# Editing an antibody Fv against a secreted protein

The target was a secreted protein, or possibly one domain of it: MSIHTRPWRLPLAALLLGLSGAALAHNPICECEEVQAGEIRCKGGFSDGSGAPGVTLDVIGYDEQILVPGKLGADSTLTFKRPDGEFYVLFDAGPGHVVEIDHADIAAP

The starting binder was an antibody Fv: VH: QVQLVQSGAEVKKPGSSVKVSCKASGYGSRLGEISWVRQAPGQGLEYLGYIFAVRGWINYNEKFKGRVTITADKSTSTAYMELSSLRSEDTAVYYCARNPDSSTYEGWGAVWGQGTMVTVSS VL: DVVMTQSPLSLPVTLGQPASISCRSSQSLLDSDGINYLNWFQQRPGQSPRRLIYKASNRASGVPDRFSGSGSGTDFTLKISRVEAEDVGVYYCMQDLQLPLTFGQGTKLEIK

The predicted pose of the binder on its target:
Amino acid sequence: MSIHTRPWRLPLAALLLGLSGAALAHNPICECEEVQAGEIRCKGGFSDGSGAPGVTLDVIGYDEQILVPGKLGADSTLTFKRPDGEFYVLFDAGPGHVVEIDHADIAAP
Amino acid sequence: QVQLVQSGAEVKKPGSSVKVSCKASGYGSRLGEISWVRQAPGQGLEYLGYIFAVRGWINYNEKFKGRVTITADKSTSTAYMELSSLRSEDTAVYYCARNPDSSTYEGWGAVWGQGTMVTVSS
Amino acid sequence: DVVMTQSPLSLPVTLGQPASISCRSSQSLLDSDGINYLNWFQQRPGQSPRRLIYKASNRASGVPDRFSGSGSGTDFTLKISRVEAEDVGVYYCMQDLQLPLTFGQGTKLEIK
């Protein structure tokens, strides 16, 4: 009797595509790099090779305040100014489909 | 590295409630995605539920029929699991676990707390 | 719920010999992305679980290369090429394809 505990693992995109009622688990992927001093570009997608246009990508301070709200563009990327201090990048495609990237893992050139 | 530090052991009477805490350290105030799992003595592992406090997402294993409540306090980087209407069968070690920070598709349970023994006895 | 079944439940092994643990799921863990959502955990006596293998065959950071995972769909295997004294403990498979997360019953590895 666990039916209503399953839906959060079903990707919303797969539900929209899945008229068969089958869940598809698409693991999110997000990579961020500093493309020039003080400027970070992130590219998101999923493990099946699909892109993530329009998916939420927020830059969040360690106090959990959103420093830079955003969405990936048509090319599945977003570029933003590197915030001062400590932060992480949140790729958010829904419950169980998030990627968190700590600022320390975004190497400067 | 992130560490999860849980509250100390508890002894409870049947019918009461217990609230176990799980504090993230080494990442400032960042809690991440927290799952709760328990292990009865000599038994295997059992999923209780999950929380992602940044978005307020919560999931419960239906097996517990509303007896489990999972919350978080973002300002203290602490997650809580409360189990009500305790029974002797709820005697177990309760663990919190977190996924790592990763740009790749890694699974659940990369970091575990030390466990909290909850003993339910008359 | 996905039912995870391990065998054997008890595994006595001579030091230096290989060990193999099987895990079977009640439904395929292979998703359309080509990934098997199957993990292996080790629990040493008196310790919290530690992840050994994720996505069926990837070793977690810090895990010795004597541990390997294989399999696909519904049948998976954890192998230890040369058992060492520190490998004593209980091994669990776990699926993270869907909620609730479910674990195998555990395999207790002992040195003969």

The site comprised a strand surface, where Y88, L90 and V98 lay among the acidic D58, D92, E100 and D102, together with the loop around Y62 and the stretch from L24 to C30. Target residues carry no prefix, whereas H: and L: mark the binder's heavy and light chains, each numbered sequentially. All structures and binding outcomes here were predicted by a model rather than measured. Each candidate was built on and compared with the template, the best design up to that point.

1. The first candidate combined H:R55->N and L:L99->I. The arginine, in CDR-H2, had formed salt bridges with D58 and D92, and the leucine, in CDR-L3, had rested against R9. Predicted affinity fell sharply, and the edits were dropped. No reliable pose emerged. Loss of the salt bridges was a plausible cause, although neither edit was tested alone.

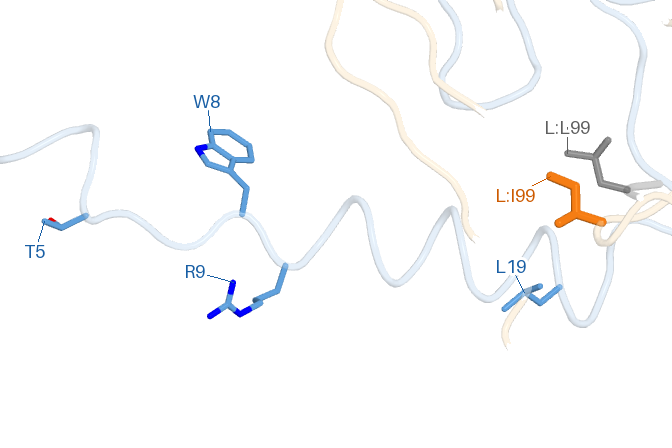
The L:L99->I edit near T5, W8, R9 and L19, with the old side chain gray, the new one orange and target residues blue. Only one of the repeated predictions is pictured each time, with dashes for its possible hydrogen bonds; the description keeps to bonds found in a majority of the models.

2. L:Y37->I replaced a CDR-L1 tyrosine that lay against A25 and N27 and hydrogen-bonded to the latter. The edit was predicted to be neutral and was not kept. In a shifted pose, isoleucine met R9, while L:D31, L:S32 and L:D33 gained hydrogen bonds to N27 or A25, perhaps compensating for the missing ring.

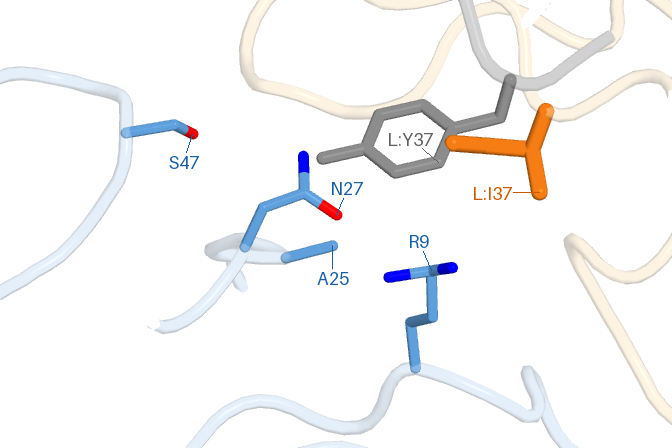
L:Y37->I with R9, A25, N27 and S47.

3. H:R30->Y removed a CDR-H1 arginine that contacted Y88 and formed salt bridges with E100 and D102. Predicted affinity rose, and this candidate became the template. Tyrosine fitted against Y62, Y88, E100 and D102, and the binder moved so that the backbones of H:L31 and H:G32 hydrogen-bonded to E64. Broad contact from an aromatic ring apparently outweighed the lost charge pairing.

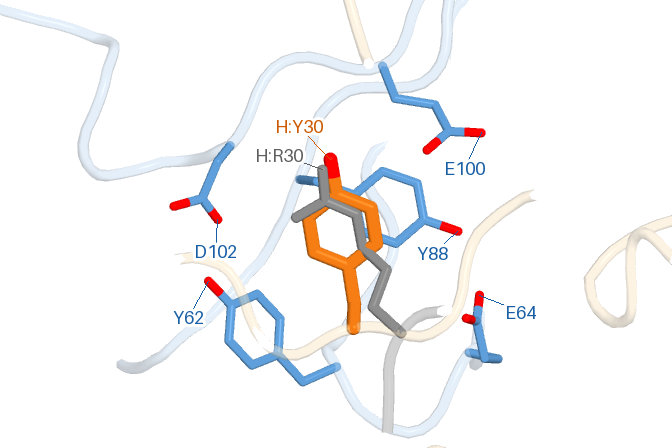
H:R30->Y among Y62, E64, Y88, E100 and D102.

4. H:L31->M altered the next residue, whose backbone bonded to E64. Predicted affinity was essentially unchanged, so leucine stayed. Methionine only grazed E64, and the shifted pose gained contact between H:F52 and V98 but lost a hydrogen bond from H:S77 to Y62. These changes may have offset one another.

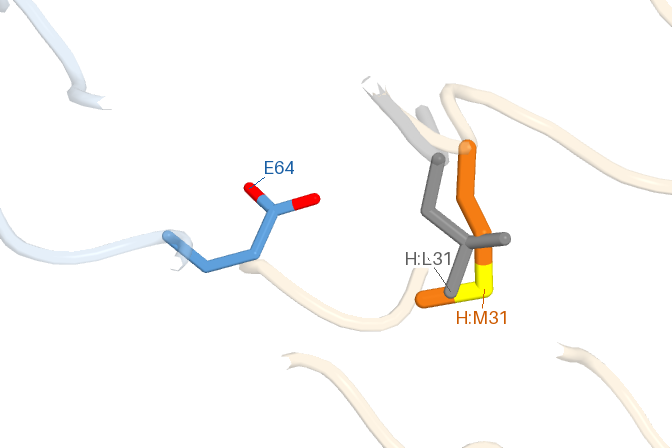
H:L31->M beside E64.

5. H:D101->K and H:S103->E were made together in CDR-H3. The aspartate had sat near the similarly charged D105, and the serine had brushed P28, I29 and V99. The pair was predicted to be neutral and was set aside. Lysine scarcely reached E100 and D102, while glutamate made a backbone hydrogen bond with C30 but approached E31. One repulsion had possibly been traded for another.

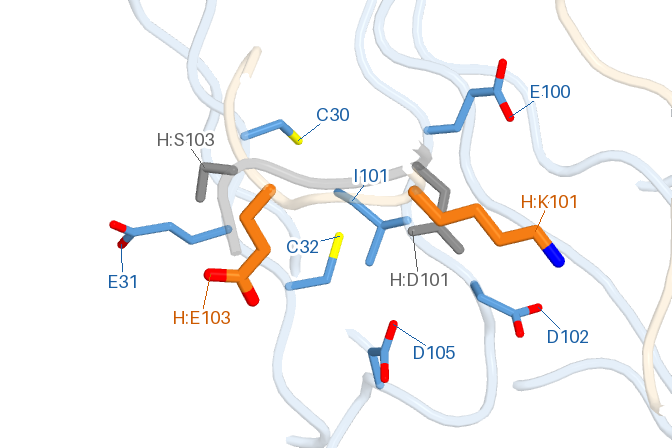
H:S103->E and H:D101->K near C30, E31, E100, D102 and D105, with the old binder laid onto the new pose.

6. This candidate carried H:Y30->G, H:R55->I, L:K55->E and L:L99->P. The tyrosine had covered the patch around Y88, the arginine had paired with D58 and D92, the lysine had hydrogen-bonded to N27, and the leucine had skimmed R6 and W8. The set was predicted to weaken binding greatly and was discarded. The binder could not be placed with confidence. Stripping both heavy-chain side chains of their contacts probably contributed, but the effects could not be separated.

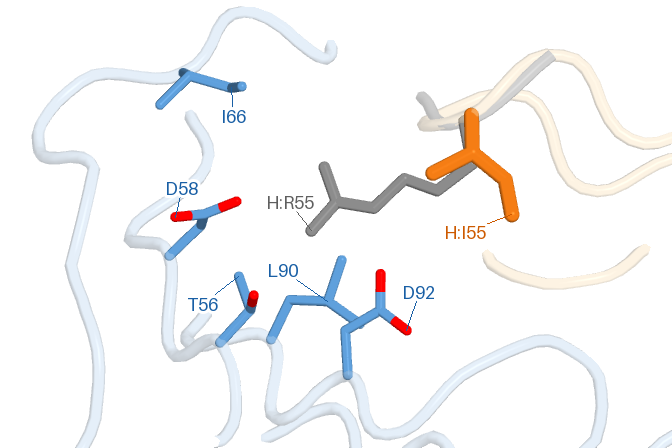
H:R55->I near D58, L90 and D92, with the variant laid onto the earlier design's pose.

7. H:D101->V, H:T104->K, H:W108->Y and L:Y37->N came next. H:D101 had lain near D105, L:Y37 had lightly touched N27, and the other two had lacked steady contacts. The candidate was superior by the score, and all four edits entered the template. Valine settled against D102 and lysine against I29, whereas H:Y108 and L:N37 made only glancing contact with G96 and N27, respectively. Removing a negative charge beside an acidic surface may have helped, though no single edit could be credited.

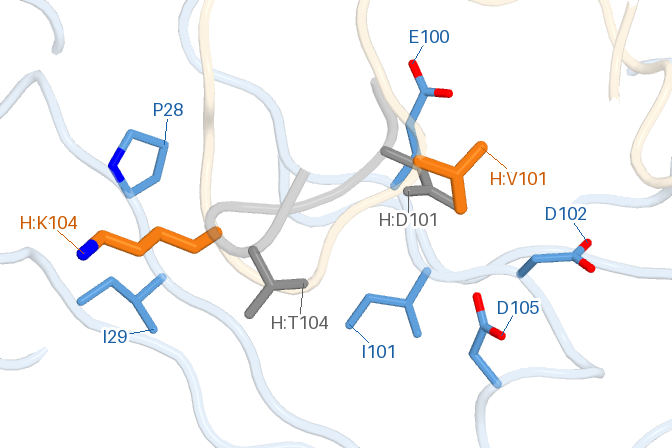
H:D101->V and H:T104->K with P28, I29, E100, D102 and D105.

8. H:V101->T exchanged a methyl group for a hydroxyl in the residue lying against D102. The edit was predicted to be beneficial and was carried forward. With a shift in pose, threonine kept that contact and added hydrogen bonds to D105 and to the backbone of E100 and D102. An uncharged polar group probably suited this polar surface better than a hydrocarbon did.

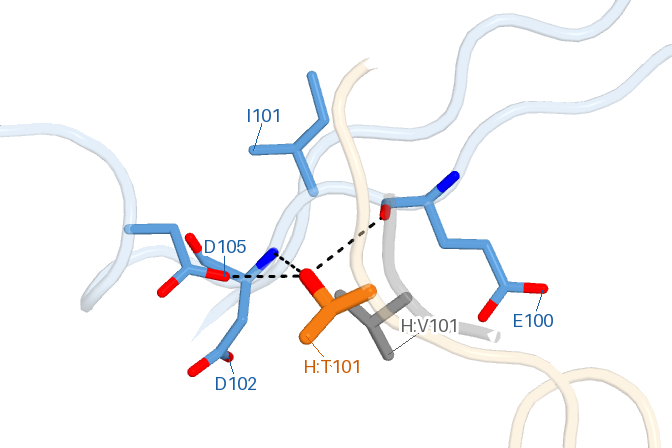
H:V101->T beside E100, I101, D102 and D105.

9. H:Y30->H, H:F52->L, H:R55->K and L:S32->E were combined. The tyrosine now also hydrogen-bonded to E100, the phenylalanine touched L90, the arginine bridged D58 and D92, and the serine met L24 and the A25 backbone. Predicted affinity fell steeply, and the template stood. Histidine kept the bond to E100 but packed only against Y62 and Y88, and leucine hardly reached L90 and V98. Lysine preserved the salt bridges, and glutamate bonded to A25 and H26. Looser packing may have been responsible, along with the loss of H:T101's bonds to the target backbone.

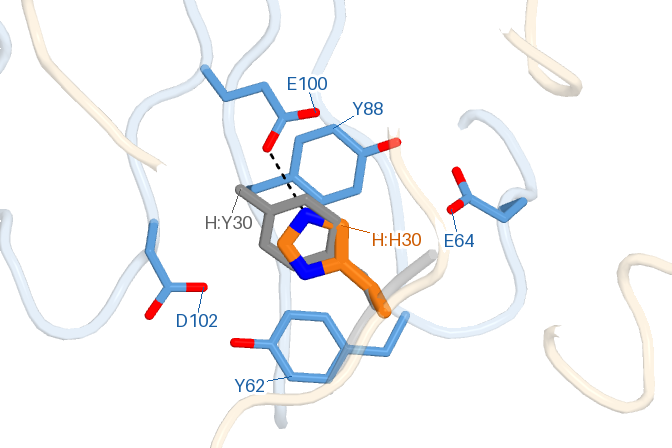
H:Y30->H among Y62, Y88, E100 and D102.

10. H:R55->Y alone replaced the partner of D58 and D92. It was predicted to be strongly deleterious, and arginine was retained. Tyrosine hydrogen-bonded to D58 and lay against L90 and D92, but the pose moved, and H:Y30 and H:T101 no longer packed against D102. A neutral ring seemingly could not stand in for a positive charge between these carboxylates.

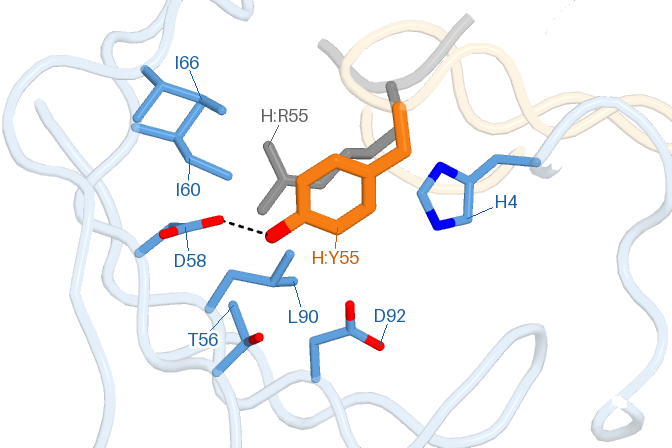
H:R55->Y with D58, I60, L90 and D92.

11. H:Y105->K was paired with L:D96->H. The tyrosine had rested on P28 and shared a backbone hydrogen bond with it, while the aspartate had no stable contact. The candidate was inferior by the score and was not adopted. Neither new residue engaged the target steadily, and H:T101 lost contacts as the pose shifted. Release of P28 was a likely, though unisolated, cause.

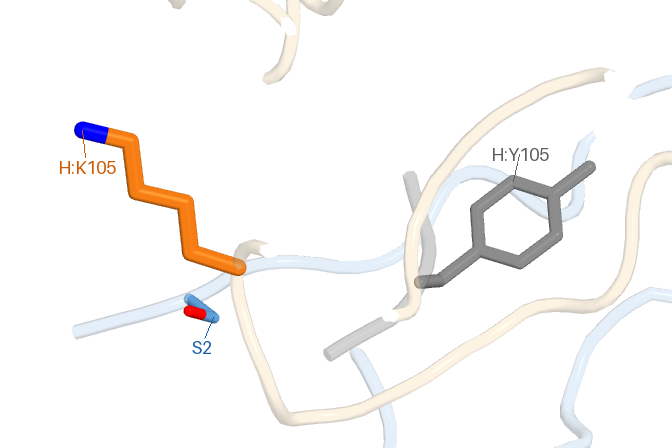
H:Y105->K and target S2, with the old binder laid onto the new pose.

12. H:Y30->M removed the ring that spanned Y62, Y88, E100 and D102. Predicted affinity fell a long way, leaving the template unchanged. Methionine still reached the target tyrosines but neither acid, and the H:G32 bond to E64 disappeared in the altered pose. Hydrophobic contact alone appeared insufficient here.

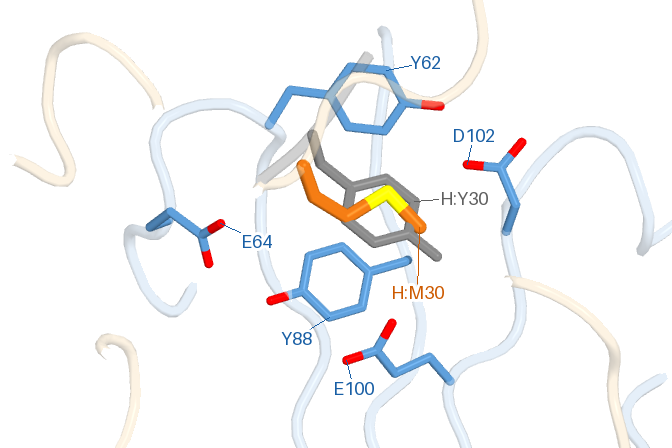
H:Y30->M near Y62, E64, Y88, E100 and D102.

13. H:Y30->L put a branched aliphatic residue in place of the same tyrosine and its hydrogen bond to E100. The edit was predicted to weaken binding markedly and was rejected. Leucine likewise touched only Y62 and Y88, and both H:L31 and H:G32 let go of E64. This supported the inference that tyrosine served both the aromatic and the acidic sides of the patch.

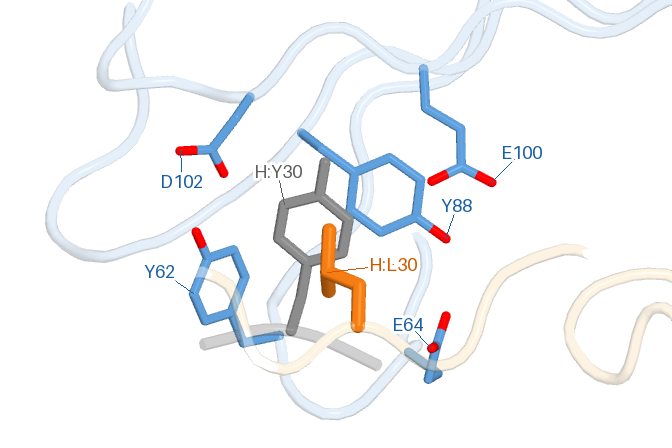
H:Y30->L near Y62, E64, Y88, E100 and D102.

14. L:D33->L changed a CDR-L1 aspartate that touched H26 and hydrogen-bonded to N27 and S47, close to the acidic D48. The edit was predicted to be deleterious, so aspartate remained. Leucine lay against H26 and H97 and made a backbone bond with H26, while L:D31 lost its bond to N27. The polar network was probably worth more than relief from charge repulsion.

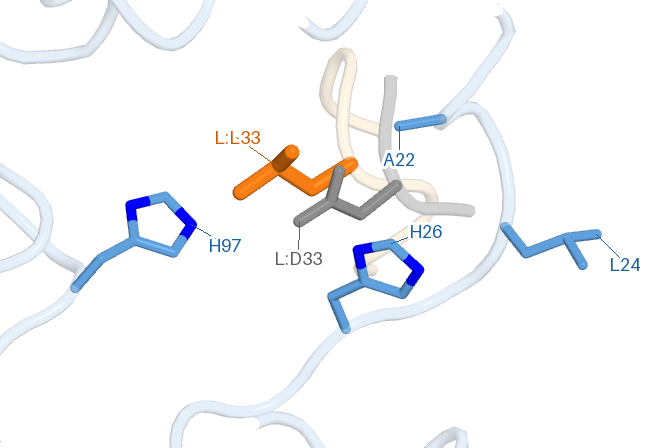
L:D33->L near A22, L24, H26 and H97, with the old binder laid onto the new pose.

15. H:Y30->N and L:I35->N replaced the tyrosine on the Y88 patch and an isoleucine resting against N27. The candidate was far inferior by the score and was discarded. H:N30 kept contact with Y62 and Y88 and the bond to E100, and L:N35 bonded to N27, but H:T101 lost its hydrogen bonds. Asparagine may have been too small to pack against the acids, although the light-chain edit could also have contributed.

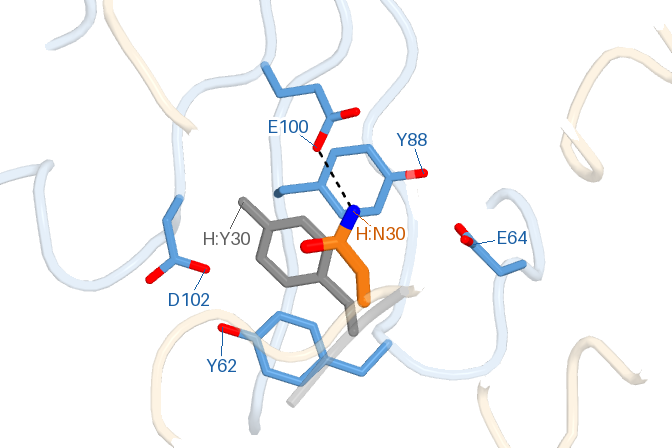
H:Y30->N among Y62, Y88, E100 and D102.

16. H:R55->F accompanied H:T101->R. The old arginine had paired with D58 and D92, and the threonine had bonded to E100, D102 and D105. Predicted affinity fell heavily, and neither edit was kept. Phenylalanine contacted only L90, while the new arginine formed a salt bridge with D102. As in candidate 10, leaving D58 and D92 without a positive partner was the likely cost.

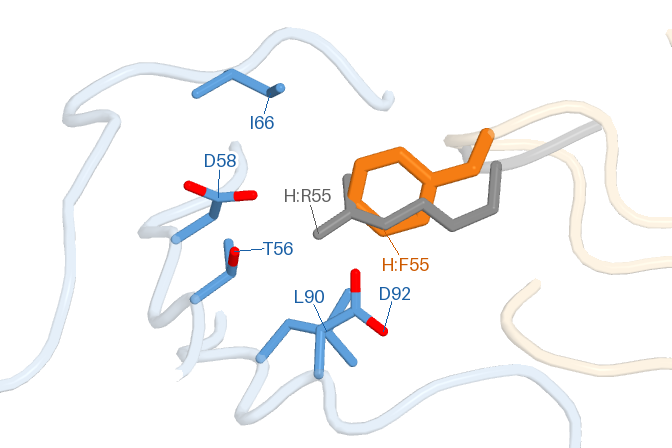
H:R55->F with T56, D58, I66, L90 and D92.

17. H:T101->Q and H:G109->L changed that hydrogen-bonding threonine and a CDR-H3 glycine with no lasting target contact. The pair was predicted to strengthen binding, and both edits were adopted. Glutamine only brushed E100, and leucine made no steady contact, so their own contacts did not explain the gain. The shifted pose may have done so, since it restored the H:R98 salt bridge with E100 and brought H:E33 against V98 and H:Y105 against N27.

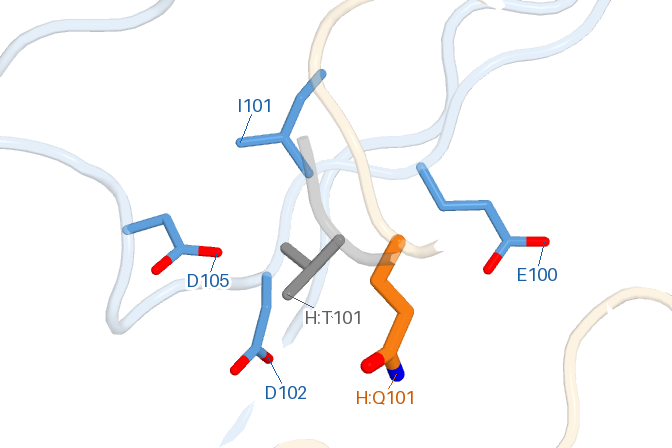
H:T101->Q beside E100, I101, D102 and D105.

Candidate 17 was the best design overall: VH: QVQLVQSGAEVKKPGSSVKVSCKASGYGSYLGEISWVRQAPGQGLEYLGYIFAVRGWINYNEKFKGRVTITADKSTSTAYMELSSLRSEDTAVYYCARNPQSSKYEGYLAVWGQGTMVTVSS VL: DVVMTQSPLSLPVTLGQPASISCRSSQSLLDSDGINNLNWFQQRPGQSPRRLIYKASNRASGVPDRFSGSGSGTDFTLKISRVEAEDVGVYYCMQDLQLPLTFGQGTKLEIK

It differed from the start by H:R30->Y, H:D101->Q, H:T104->K, H:W108->Y, H:G109->L and L:Y37->N. It was far superior to the starting Fv by the score, and its interface was predicted with confidence.

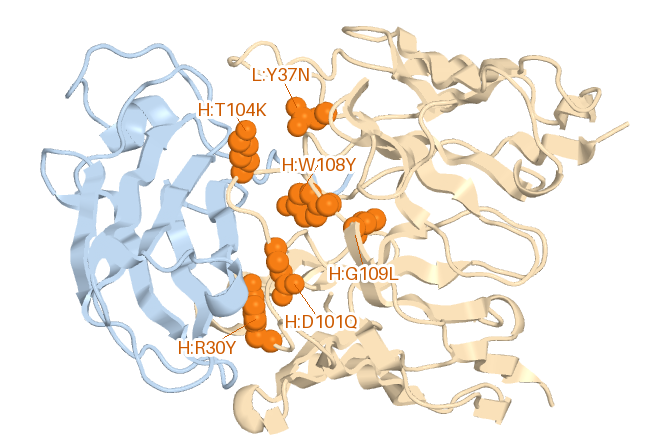
The final complex, with the target pale blue, the binder pale orange and the side chains that differ from the start as orange spheres.

Against this target, the predictions favored two heavy-chain anchors: H:Y30, whose ring and hydroxyl spanned Y62, Y88, E100 and D102, and H:R55, whose charge paired with D58 and D92. The aromatic H:F52 and H:W57 covered the surface around V98, though neither was tested alone. CDR-H3 made backbone hydrogen bonds with P28, C30 and E100, and fared best with H:Y105 retained and an uncharged polar residue at H:101. On the light chain, the predictions favored polar CDR-L1 residues, notably L:D33, bonding to H26, N27 and S47. They disfavored aliphatic residues at H:30, loss of the positive charge at H:55 and leucine at L:33. Smaller residues at H:30 and lysine at H:55 also fared poorly, but were seen only alongside other edits.